The starting design was a 66-residue minibinder whose three helices lay against the alanyl-tRNA editing protein AlaX-M from Saccharolobus solfataricus.

Target sequence: MTEELYLKDSYIKEFEGRVVRIEGNYVILDKTAFYPGGGGLDNDTGFLVNEKGERISVTEVKRGENGEILHKIDQNGSLNVNEKVIGTIDWDRRYRMMRLHTASHIVAALAYRKFGALITGGHISPEQAKDDFNVENKDTLIELINEANEIIKKDIELKIYFLPREEALMIPAIVKLAGRNPPQIPIWRIVEIPGIDIQADGGPHVKNTKEIGEIVLLKVENKGKGRKRVYYTVKP

Starting binder sequence: SLRERYRRRLEELFEELLEEAARRGEEERAERFVRFLERVFDEADDVETYRRAVEAARWLLDELRR

Backbone model:
């Protein structure tokens, strides 16, 4: 069982771990700050430093069938079971995804408020976010982006907490986003941007909306029947 | 078994949680949460729920220590 340090603090970017198991090119550690992906977000990359001081790239991170975190390394035979390692996340990659992830919650909230639209097909890479939703034209989308940027300036602290599923489903905003088939898991992790958005969510976020910076619209693709695929990023 | 490994971790967290809650005067909150997580875990047959229960217990422990 891997201790998932990113659940405690999204800002942990360097950690000490111990090799518990090796399966081909994948290493399982006793604890890790590497995010394995999920919720539309890409996984982390980075490196491990072994006891000899050798730097070993982590090129992929994923969750295994047993709930363990699998770290794909680029140097077979460079690590041994029970060896201590120092892990370092590609922080520019992670922090950009944290900024975009929190931004996507604001965008989702505004899409619903302004258009009655639910976002589907969401994806977040370090470079951009992509969301599909109904919007009639680019001008109303630009207005949404401008409003999102005004919300960011309000310096809002995020809240993260856990609720029984029954209690989460009593919150109207969550029920609307959950749709007809709410997740069956009996314990929900809630990410709240007070006054703006409440969602069930498992990925890393920034602590305060000001860290997002500025949301910039990149492009819009028509997907038919009023549905758009909207690409945006954050600056700086 | 995998379930047994998660159960042991959860019980360790419960011990720490109840000790911290006693120090903070938060016994009722902690006991209620522990009962909830025990029920959920005992009724579950999936790894995702086991993991989420451990995550939730750790979250409350961190909250009480803050």
């Amino acid at each position: 069982m891997t201790e998932e340090l990113y659940l405690k603090d999204s800002y942990i970017k360097e950690f000490e771990g111990r090799v518990v198991r090796i399966e081909g090119n994948y290493v399982i550690l006793d604890k890790t700050a590497f995010y394995p992906g999920g919720g539309g977000l890409d996984n982390d990359t980075g490196f491990l430093v072994n006891e000899k001081g050798e730097r070993i790239s982590v090129t992929e991170v994923k969750r295994g069938e047993n709930g363990e975190i699998l770290h794909k390394i680029d140097q077979n035979g460079s690590l041994n079971v029970n060896e201590k390692v120092i892990g370092t996340i590609d922080w520019d990659r992670r922090y950009r995804m944290m900024r975009l992830h929190t931004a996507s919650h604001i965008v989702a909230a505004l899409a619903y408020r302004k258009f009655g639209a639910l976002i589907t097909g969401g994806h977040i890479s370090p470079e951009q976010a992509k969301d599909d939703f109904n919007v009639e034209n680019k001008d109303t989308l630009i207005e949404l982006i401008n409003e999102a940027n005004e919300i960011i300036k309000k310096d809002i602290e995020l809240k993260i907490y856990f609720l029984p599923r029954e209690e989460a489903l009593m919150i109207p905003a969550i029920v609307k986003l959950a749709g007809r088939n709410p997740p069956q898991i009996p314990i929900w992790r809630i990410v709240e941007i007070p006054g703006i958005d409440i969602q069930a969510d498992g990925g890393p976020h920034v602590k305060n909306t000001k860290e997002i910076g500025e949301i910039v619209l990149l492009k819009v693709e028509n997907k038919g029947k009023g549905r758009k695929r909207v690409y945006y990023t954050v600056k700086p | 078994s995998l379930r047994e490994r998660y159960r042991r971790r959860l019980e360790e967290l419960f011990e720490e949680l109840l000790e911290e809650a006693a120090r903070r005067g938060e016994e009722e909150r902690a006991e209620r949460f522990v009962r909830f997580l025990e029920r959920v875990f005992d009724e579950a047959d999936d790894v995702e729920t086991y993991r989420r229960a451990v995550e939730a217990a750790r979250w409350l422990l961190d909250e009480l220590r803050r």

All structures and binding outcomes described here were computed, and none was tested by experiment.

Helix 3 of the binder ran across the site, with Arg51 forming a salt bridge to the target's Glu4, and Arg52, Glu55, Ala56 and Trp59 gathered around the target's Phe162. From helix 2, Phe36, Leu37 and Val40 covered a nonpolar patch made of the target's Pro164, Pro186 and Ile187. Helix 1 rested on the target's Met1 and Asn66. Each new design was built on, and compared with, the best one so far, called the parent.

Engineered into helix 3 of the starting design, T49W loosened predicted binding greatly. Thr49 had rested against Pro186 in a target loop, and with tryptophan there the binder could not be placed reliably. The indole ring may have been too bulky for a space that suited threonine. The substitution was dropped.

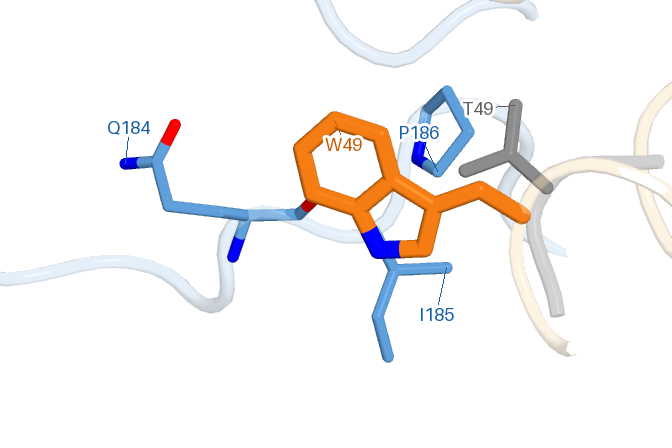
T49W is shown near the target's Gln184, Ile185 and Pro186, with the old side chain in gray, the new one in orange and target residues in blue. Dashes in these pictures mark polar contacts in a single prediction; the description keeps to bonds found in a majority of the models.

The R52E variant probably bound much less strongly, according to the prediction. Arg52, on helix 3, had lain across the target's Phe162, Ile185 and Ile187 and hydrogen-bonded to the Ile187 backbone. No dependable complex emerged with glutamate, whose shorter side chain would presumably hold a charge close to this nonpolar surface. The parent was retained.

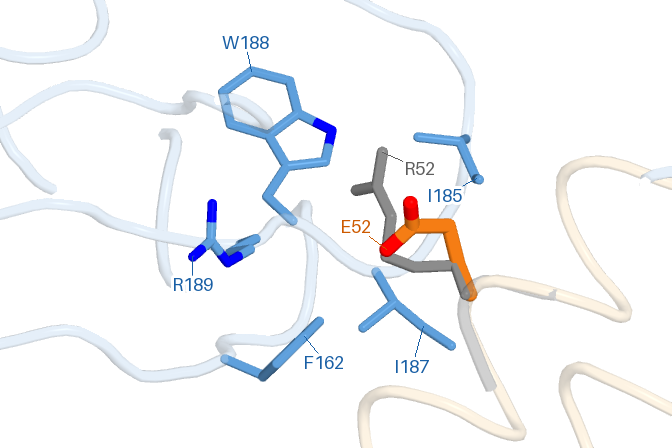
R52E is shown with the target's Phe162, Ile185, Ile187 and Arg189.

Predicted binding after R52F and E55L together was sharply reduced. Both helix 3 positions had touched the target's Phe162, and Glu55 had also reached its Leu7. Nonpolar replacements might seem to suit such neighbors, but the binder's position became uncertain, leaving no contacts to show which substitution was responsible. Neither was kept.

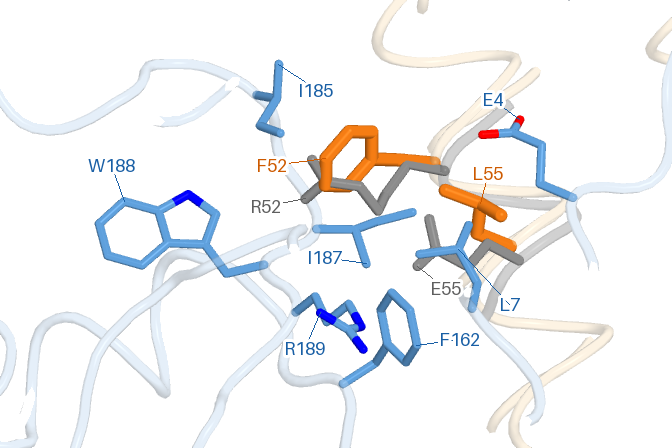
R52F and E55L are shown among the target's Glu4, Leu7, Phe162, Ile185 and Ile187.

With T49I and W59Y in place, the binder was expected to bind far worse. Near opposite ends of helix 3, Thr49 had met the target's Pro186, while Trp59 had leaned on its Tyr161 and Phe162 and hydrogen-bonded to the backbone of its Ile160. The design found no convincing fit and was set aside. Extra bulk at position 49, loss of the indole at 59, or both could have been the cause.

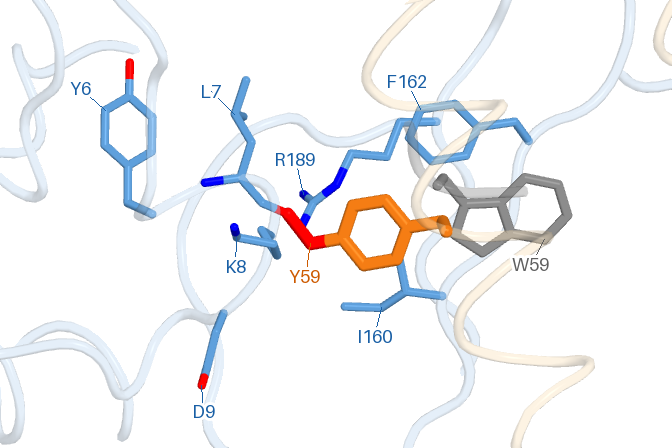
W59Y is shown near the target's Leu7, Lys8, Ile160 and Phe162.

E55Q and R58Y, both within helix 3, favored binding in the prediction. Glu55 had simply rested against the target's Leu7 and Phe162. Gln55 kept the Leu7 contact and hydrogen-bonded to the backbone of the target's Thr2 and Glu4 and to the Glu4 side chain. An amide can donate hydrogen bonds where a carboxylate cannot, which probably suited this acidic loop. Tyr58 lay against the target's Glu3, whereas Arg58 had held a positive charge near its Lys8.

Elsewhere, the binder's Arg52 lost touch with the target's Phe162, and Trp59 gave up its backbone hydrogen bond. This design alone could not divide the credit between the substitutions, and both passed into the new parent.

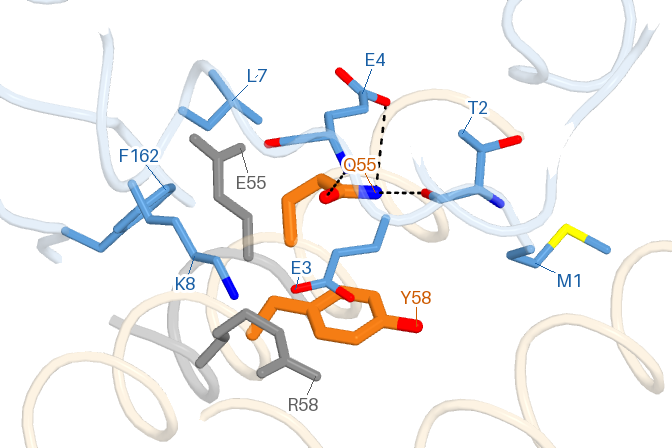
E55Q and R58Y are shown with the target's Thr2, Glu3, Glu4, Leu7 and Lys8.

Introduced into that parent, R52I tightened predicted binding. Arginine had touched the target's Ile185 and Ile187 and hydrogen-bonded to the latter's backbone. Isoleucine could not make that bond, but it touched both residues and restored contact with Phe162. A compact, branched hydrocarbon apparently suited this patch better than a charged group, even though the binder's Gln55 lost its bond to the side chain of the target's Glu4. Ile52 was carried forward.

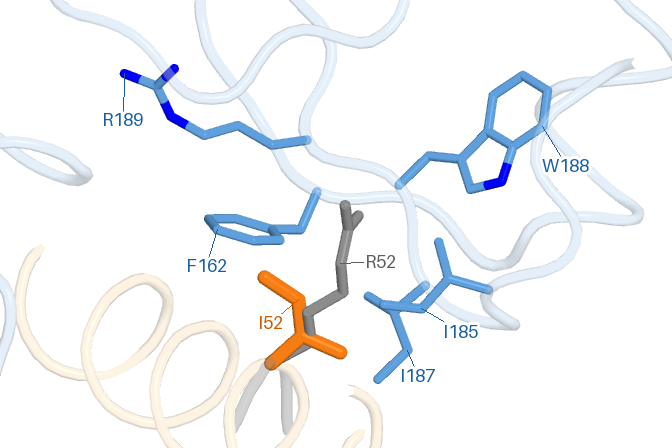
R52I is shown beside the target's Phe162, Ile185 and Ile187.

The variant carrying R9K and F36W was predicted to bind about as strongly as the parent. On helix 1, Lys9 touched the target's Met1 as arginine had. On helix 2, Trp36 kept the phenylalanine's contacts with the target's Pro164 and Ile187 and extended to Phe162 and Leu163. The wider coverage brought no evident net gain, and the parent stayed.

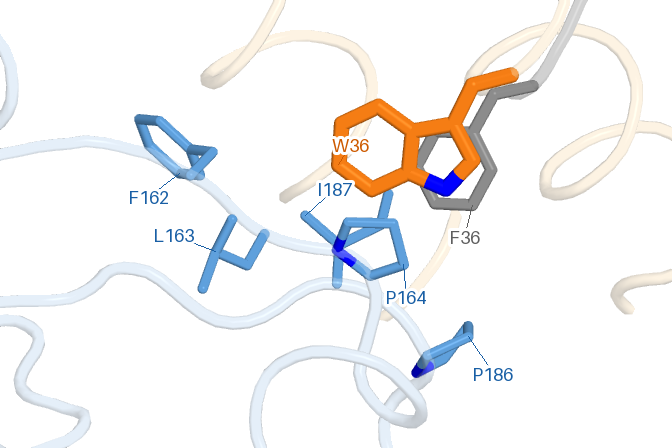
F36W is shown with the target's Phe162, Leu163, Pro164 and Ile187.

Computed binding after R9K alone was essentially unchanged. Lysine preserved the positive charge and the contact with the target's Met1, as might be expected of so conservative an exchange. The binder's Trp59 regained its hydrogen bond to the backbone of the target's Ile160, to no apparent advantage. Arg9 was retained.

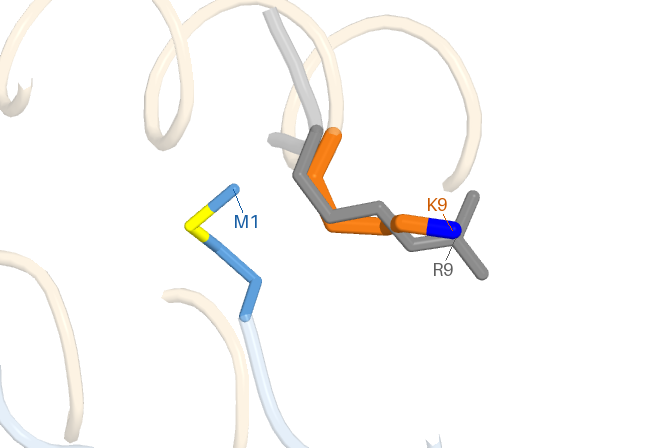
R9K is shown next to the target's Met1.

With R9V in place, the modeled binder plausibly bound about the same. Valine still reached the target's Met1 despite being short and uncharged, suggesting that this contact needed only some hydrocarbon surface. The parent again stood.

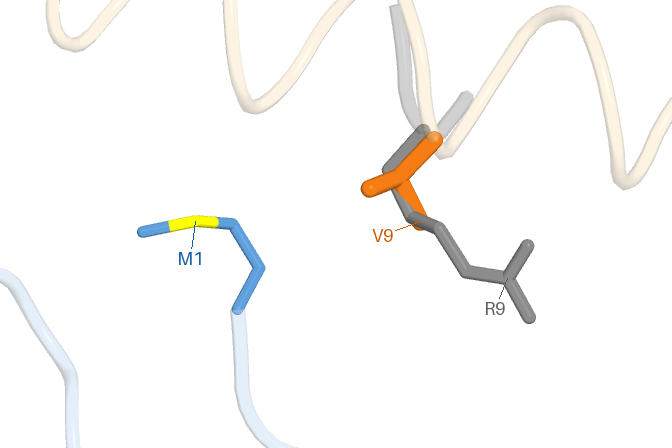
R9V is shown alongside the target's Met1.

W59I, on the binding face of helix 3, slightly disfavored predicted binding. Tryptophan had lain against the target's Tyr161 and Phe162, whereas isoleucine kept Phe162 and traded Tyr161 for Leu7 and Lys8. Salt bridges appeared elsewhere, but the binder's Ile52 and Ala56 lost contact with the target's Ile185 and Phe162, respectively. A flat aromatic ring may have fitted this strand better. The substitution was not adopted.

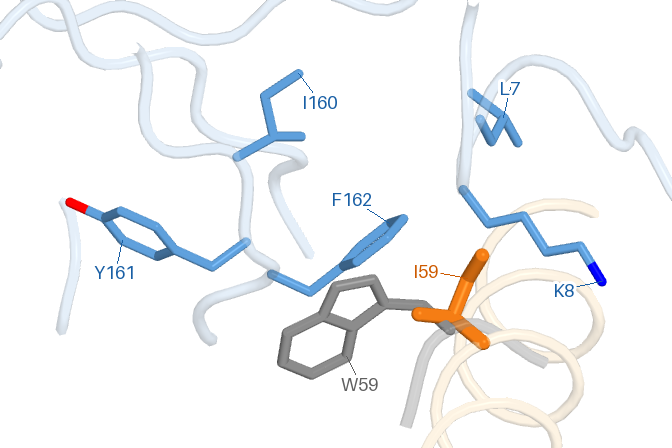
W59I is shown among the target's Leu7, Lys8, Tyr161 and Phe162.

Built into the parent, R51E weakened predicted binding severely. Arg51, on helix 3, had formed a salt bridge with the target's Glu4 while sitting near its like-charged Arg63. Glutamate reversed the arrangement, pairing with Arg63 but facing the negative charge of Glu4. The binder shifted, and its Leu2 and Tyr6 lost their hold on the target's Asn66. Pairing with Glu4 from this position seemed to matter more than relieving repulsion from Arg63, and Arg51 stayed.

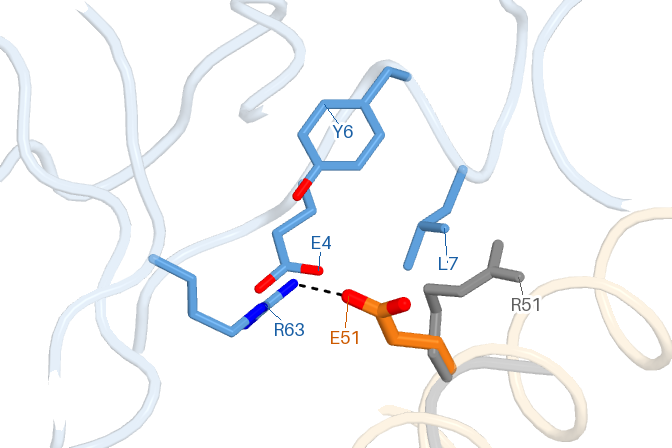
R51E is shown with the target's Glu4, Leu7 and Arg63, with the old binder overlaid on the new pose.

The Q55E variant probably bound far less strongly in the model. Restoring the original glutamate removed the hydrogen bonds to the backbone of the target's Thr2 and Glu4. The side chain instead lay against the target's Leu7 and Phe162 and formed a salt bridge with its Arg189, which evidently did not compensate. Because Tyr58 was still present, this reversal showed that Gln55 mattered in its own right, most likely through those backbone bonds. Glutamine was kept.

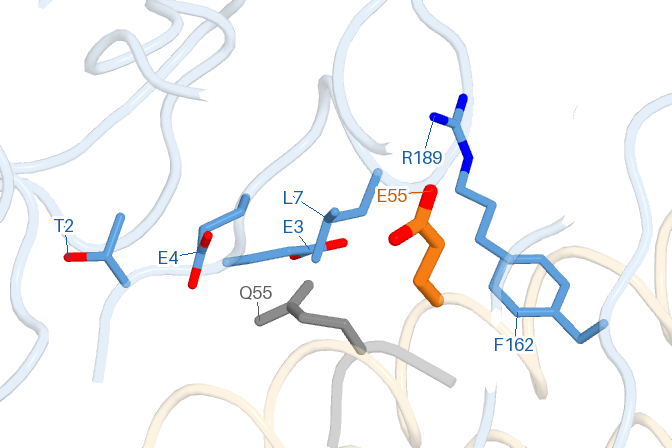
Q55E is shown with the target's Thr2, Glu4, Leu7, Phe162 and Arg189.

Predicted binding after L2Q was reduced. Leu2, at the start of helix 1, had rested on Asn66 in a target loop. Glutamine kept that contact and added a hydrogen bond to it, so the contacts did not explain the loss. One possibility is that the bond failed to repay the cost of taking an amide out of water. Leu2 remained.

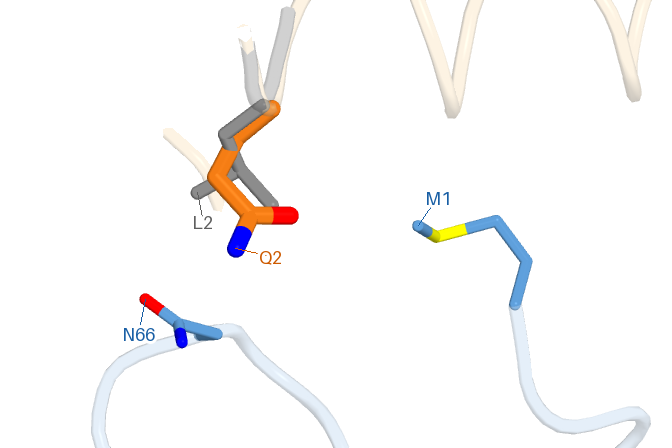
L2Q is shown near the target's Met1 and Asn66.

With W59F in place, the binder plausibly bound slightly better, as modeled. Phenylalanine held on to the target's Tyr161 and Phe162 and also reached its Lys8 and Ile160. The smaller ring seemed to settle between the target's helix and strand while preserving the Tyr161 contact that isoleucine had lost. This design became the parent.

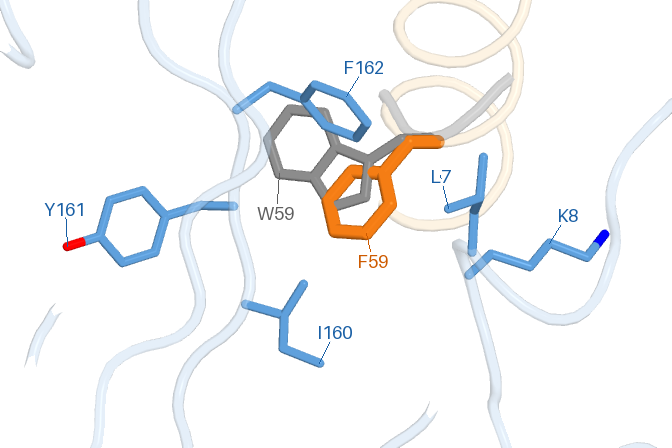
W59F is shown among the target's Lys8, Ile160, Tyr161 and Phe162.

F36W on helix 2 and F59W on helix 3 together had a neutral influence on predicted binding. Trp36 added the target's Leu163 to the existing contacts with Pro164 and Ile187, while Trp59 gave up the target's Lys8 and Ile160. A small gain may have offset a small loss, although the earlier design containing Trp36 had shown no benefit either. Both phenylalanines were retained.

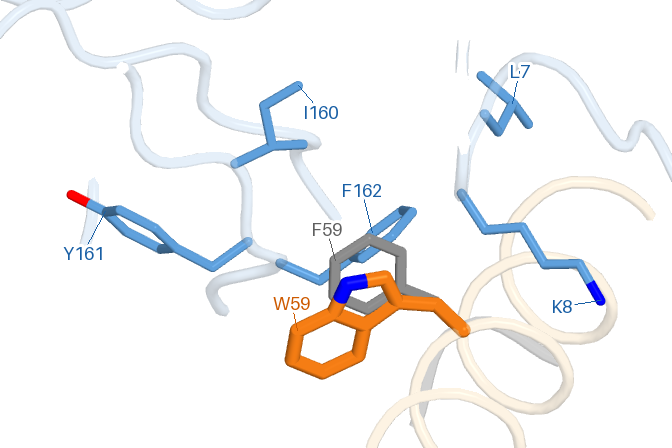
F59W is shown beside the target's Lys8, Ile160, Tyr161 and Phe162.

Engineered into the parent, E48L and D62N loosened predicted binding greatly. Early in helix 3, Glu48 had only grazed the target's Ile185, while near the far end Asp62 had formed a salt bridge with its Lys8. The design had no trustworthy placement and was discarded. Neutral asparagine could not keep that charge pair, but leucine at position 48 might also have done harm, and neither was tested alone.

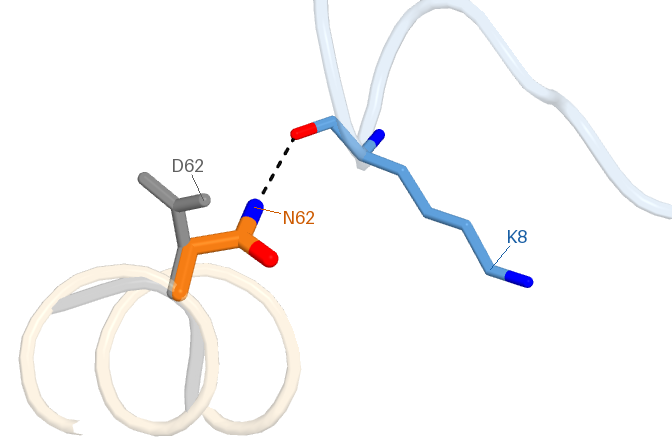
D62N is shown with the target's Lys8, with the old binder superimposed on the new pose.

The variant combining T49Y and Q55R was predicted to bind much less strongly. Thr49 had sat against the target's Pro186, and Gln55 had bonded to the backbone of its Thr2 and Glu4. With both replaced, the model could not settle on a binding mode. Tyrosine may have crowded the proline, and arginine may have been unable to reproduce the amide's bonds, but the effects could not be separated. The parent was kept.

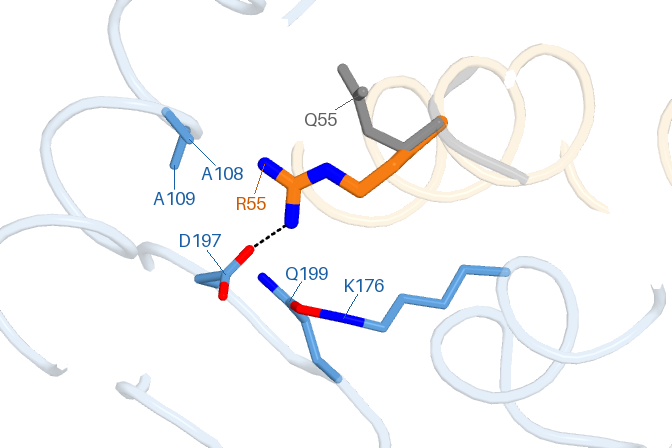
Q55R is shown with the target's Ala108, Ala109, Lys176, Asp197 and Gln199, with the old binder overlaid on the new pose.

The best design overall carried R52I, E55Q, R58Y and W59F. It was predicted to bind far better than the starting design, and its interface was modeled with confidence.

Final binder sequence: SLRERYRRRLEELFEELLEEAARRGEEERAERFVRFLERVFDEADDVETYRIAVQAAYFLLDELRR

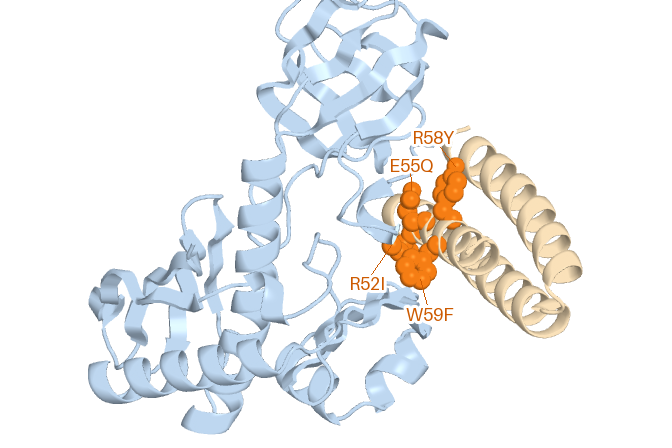
The whole final complex is shown with the target in pale blue, the binder in pale orange and the side chains that differ from the start as orange spheres.

For this target, the predictions favored an interface carried by helix 3, with polar groups facing the target's acidic N-terminal loop and nonpolar ones facing its Phe162 and Ile187. On the polar side, they preferred glutamine at binder position 55, bonded to the loop's backbone, and arginine at 51, paired with the target's Glu4. On the nonpolar side, they preferred isoleucine at 52 and, by a slight margin, phenylalanine at 59. The binder's Tyr58 and Asp62 met the target's Glu3 and Lys8, though their separate contributions were not established. Outside helix 3, leucine was favored over glutamine at position 2, position 9 tolerated arginine, lysine or valine, and position 36 accepted phenylalanine or tryptophan.

The predictions argued against glutamate at binder positions 51, 52 and 55, even where it made a new salt bridge. They also argued against enlarging Thr49, although only tryptophan was tested there alone. Added contacts were not enough in themselves, and the favored side chains were those that appeared to match the size and polarity of the surface they faced.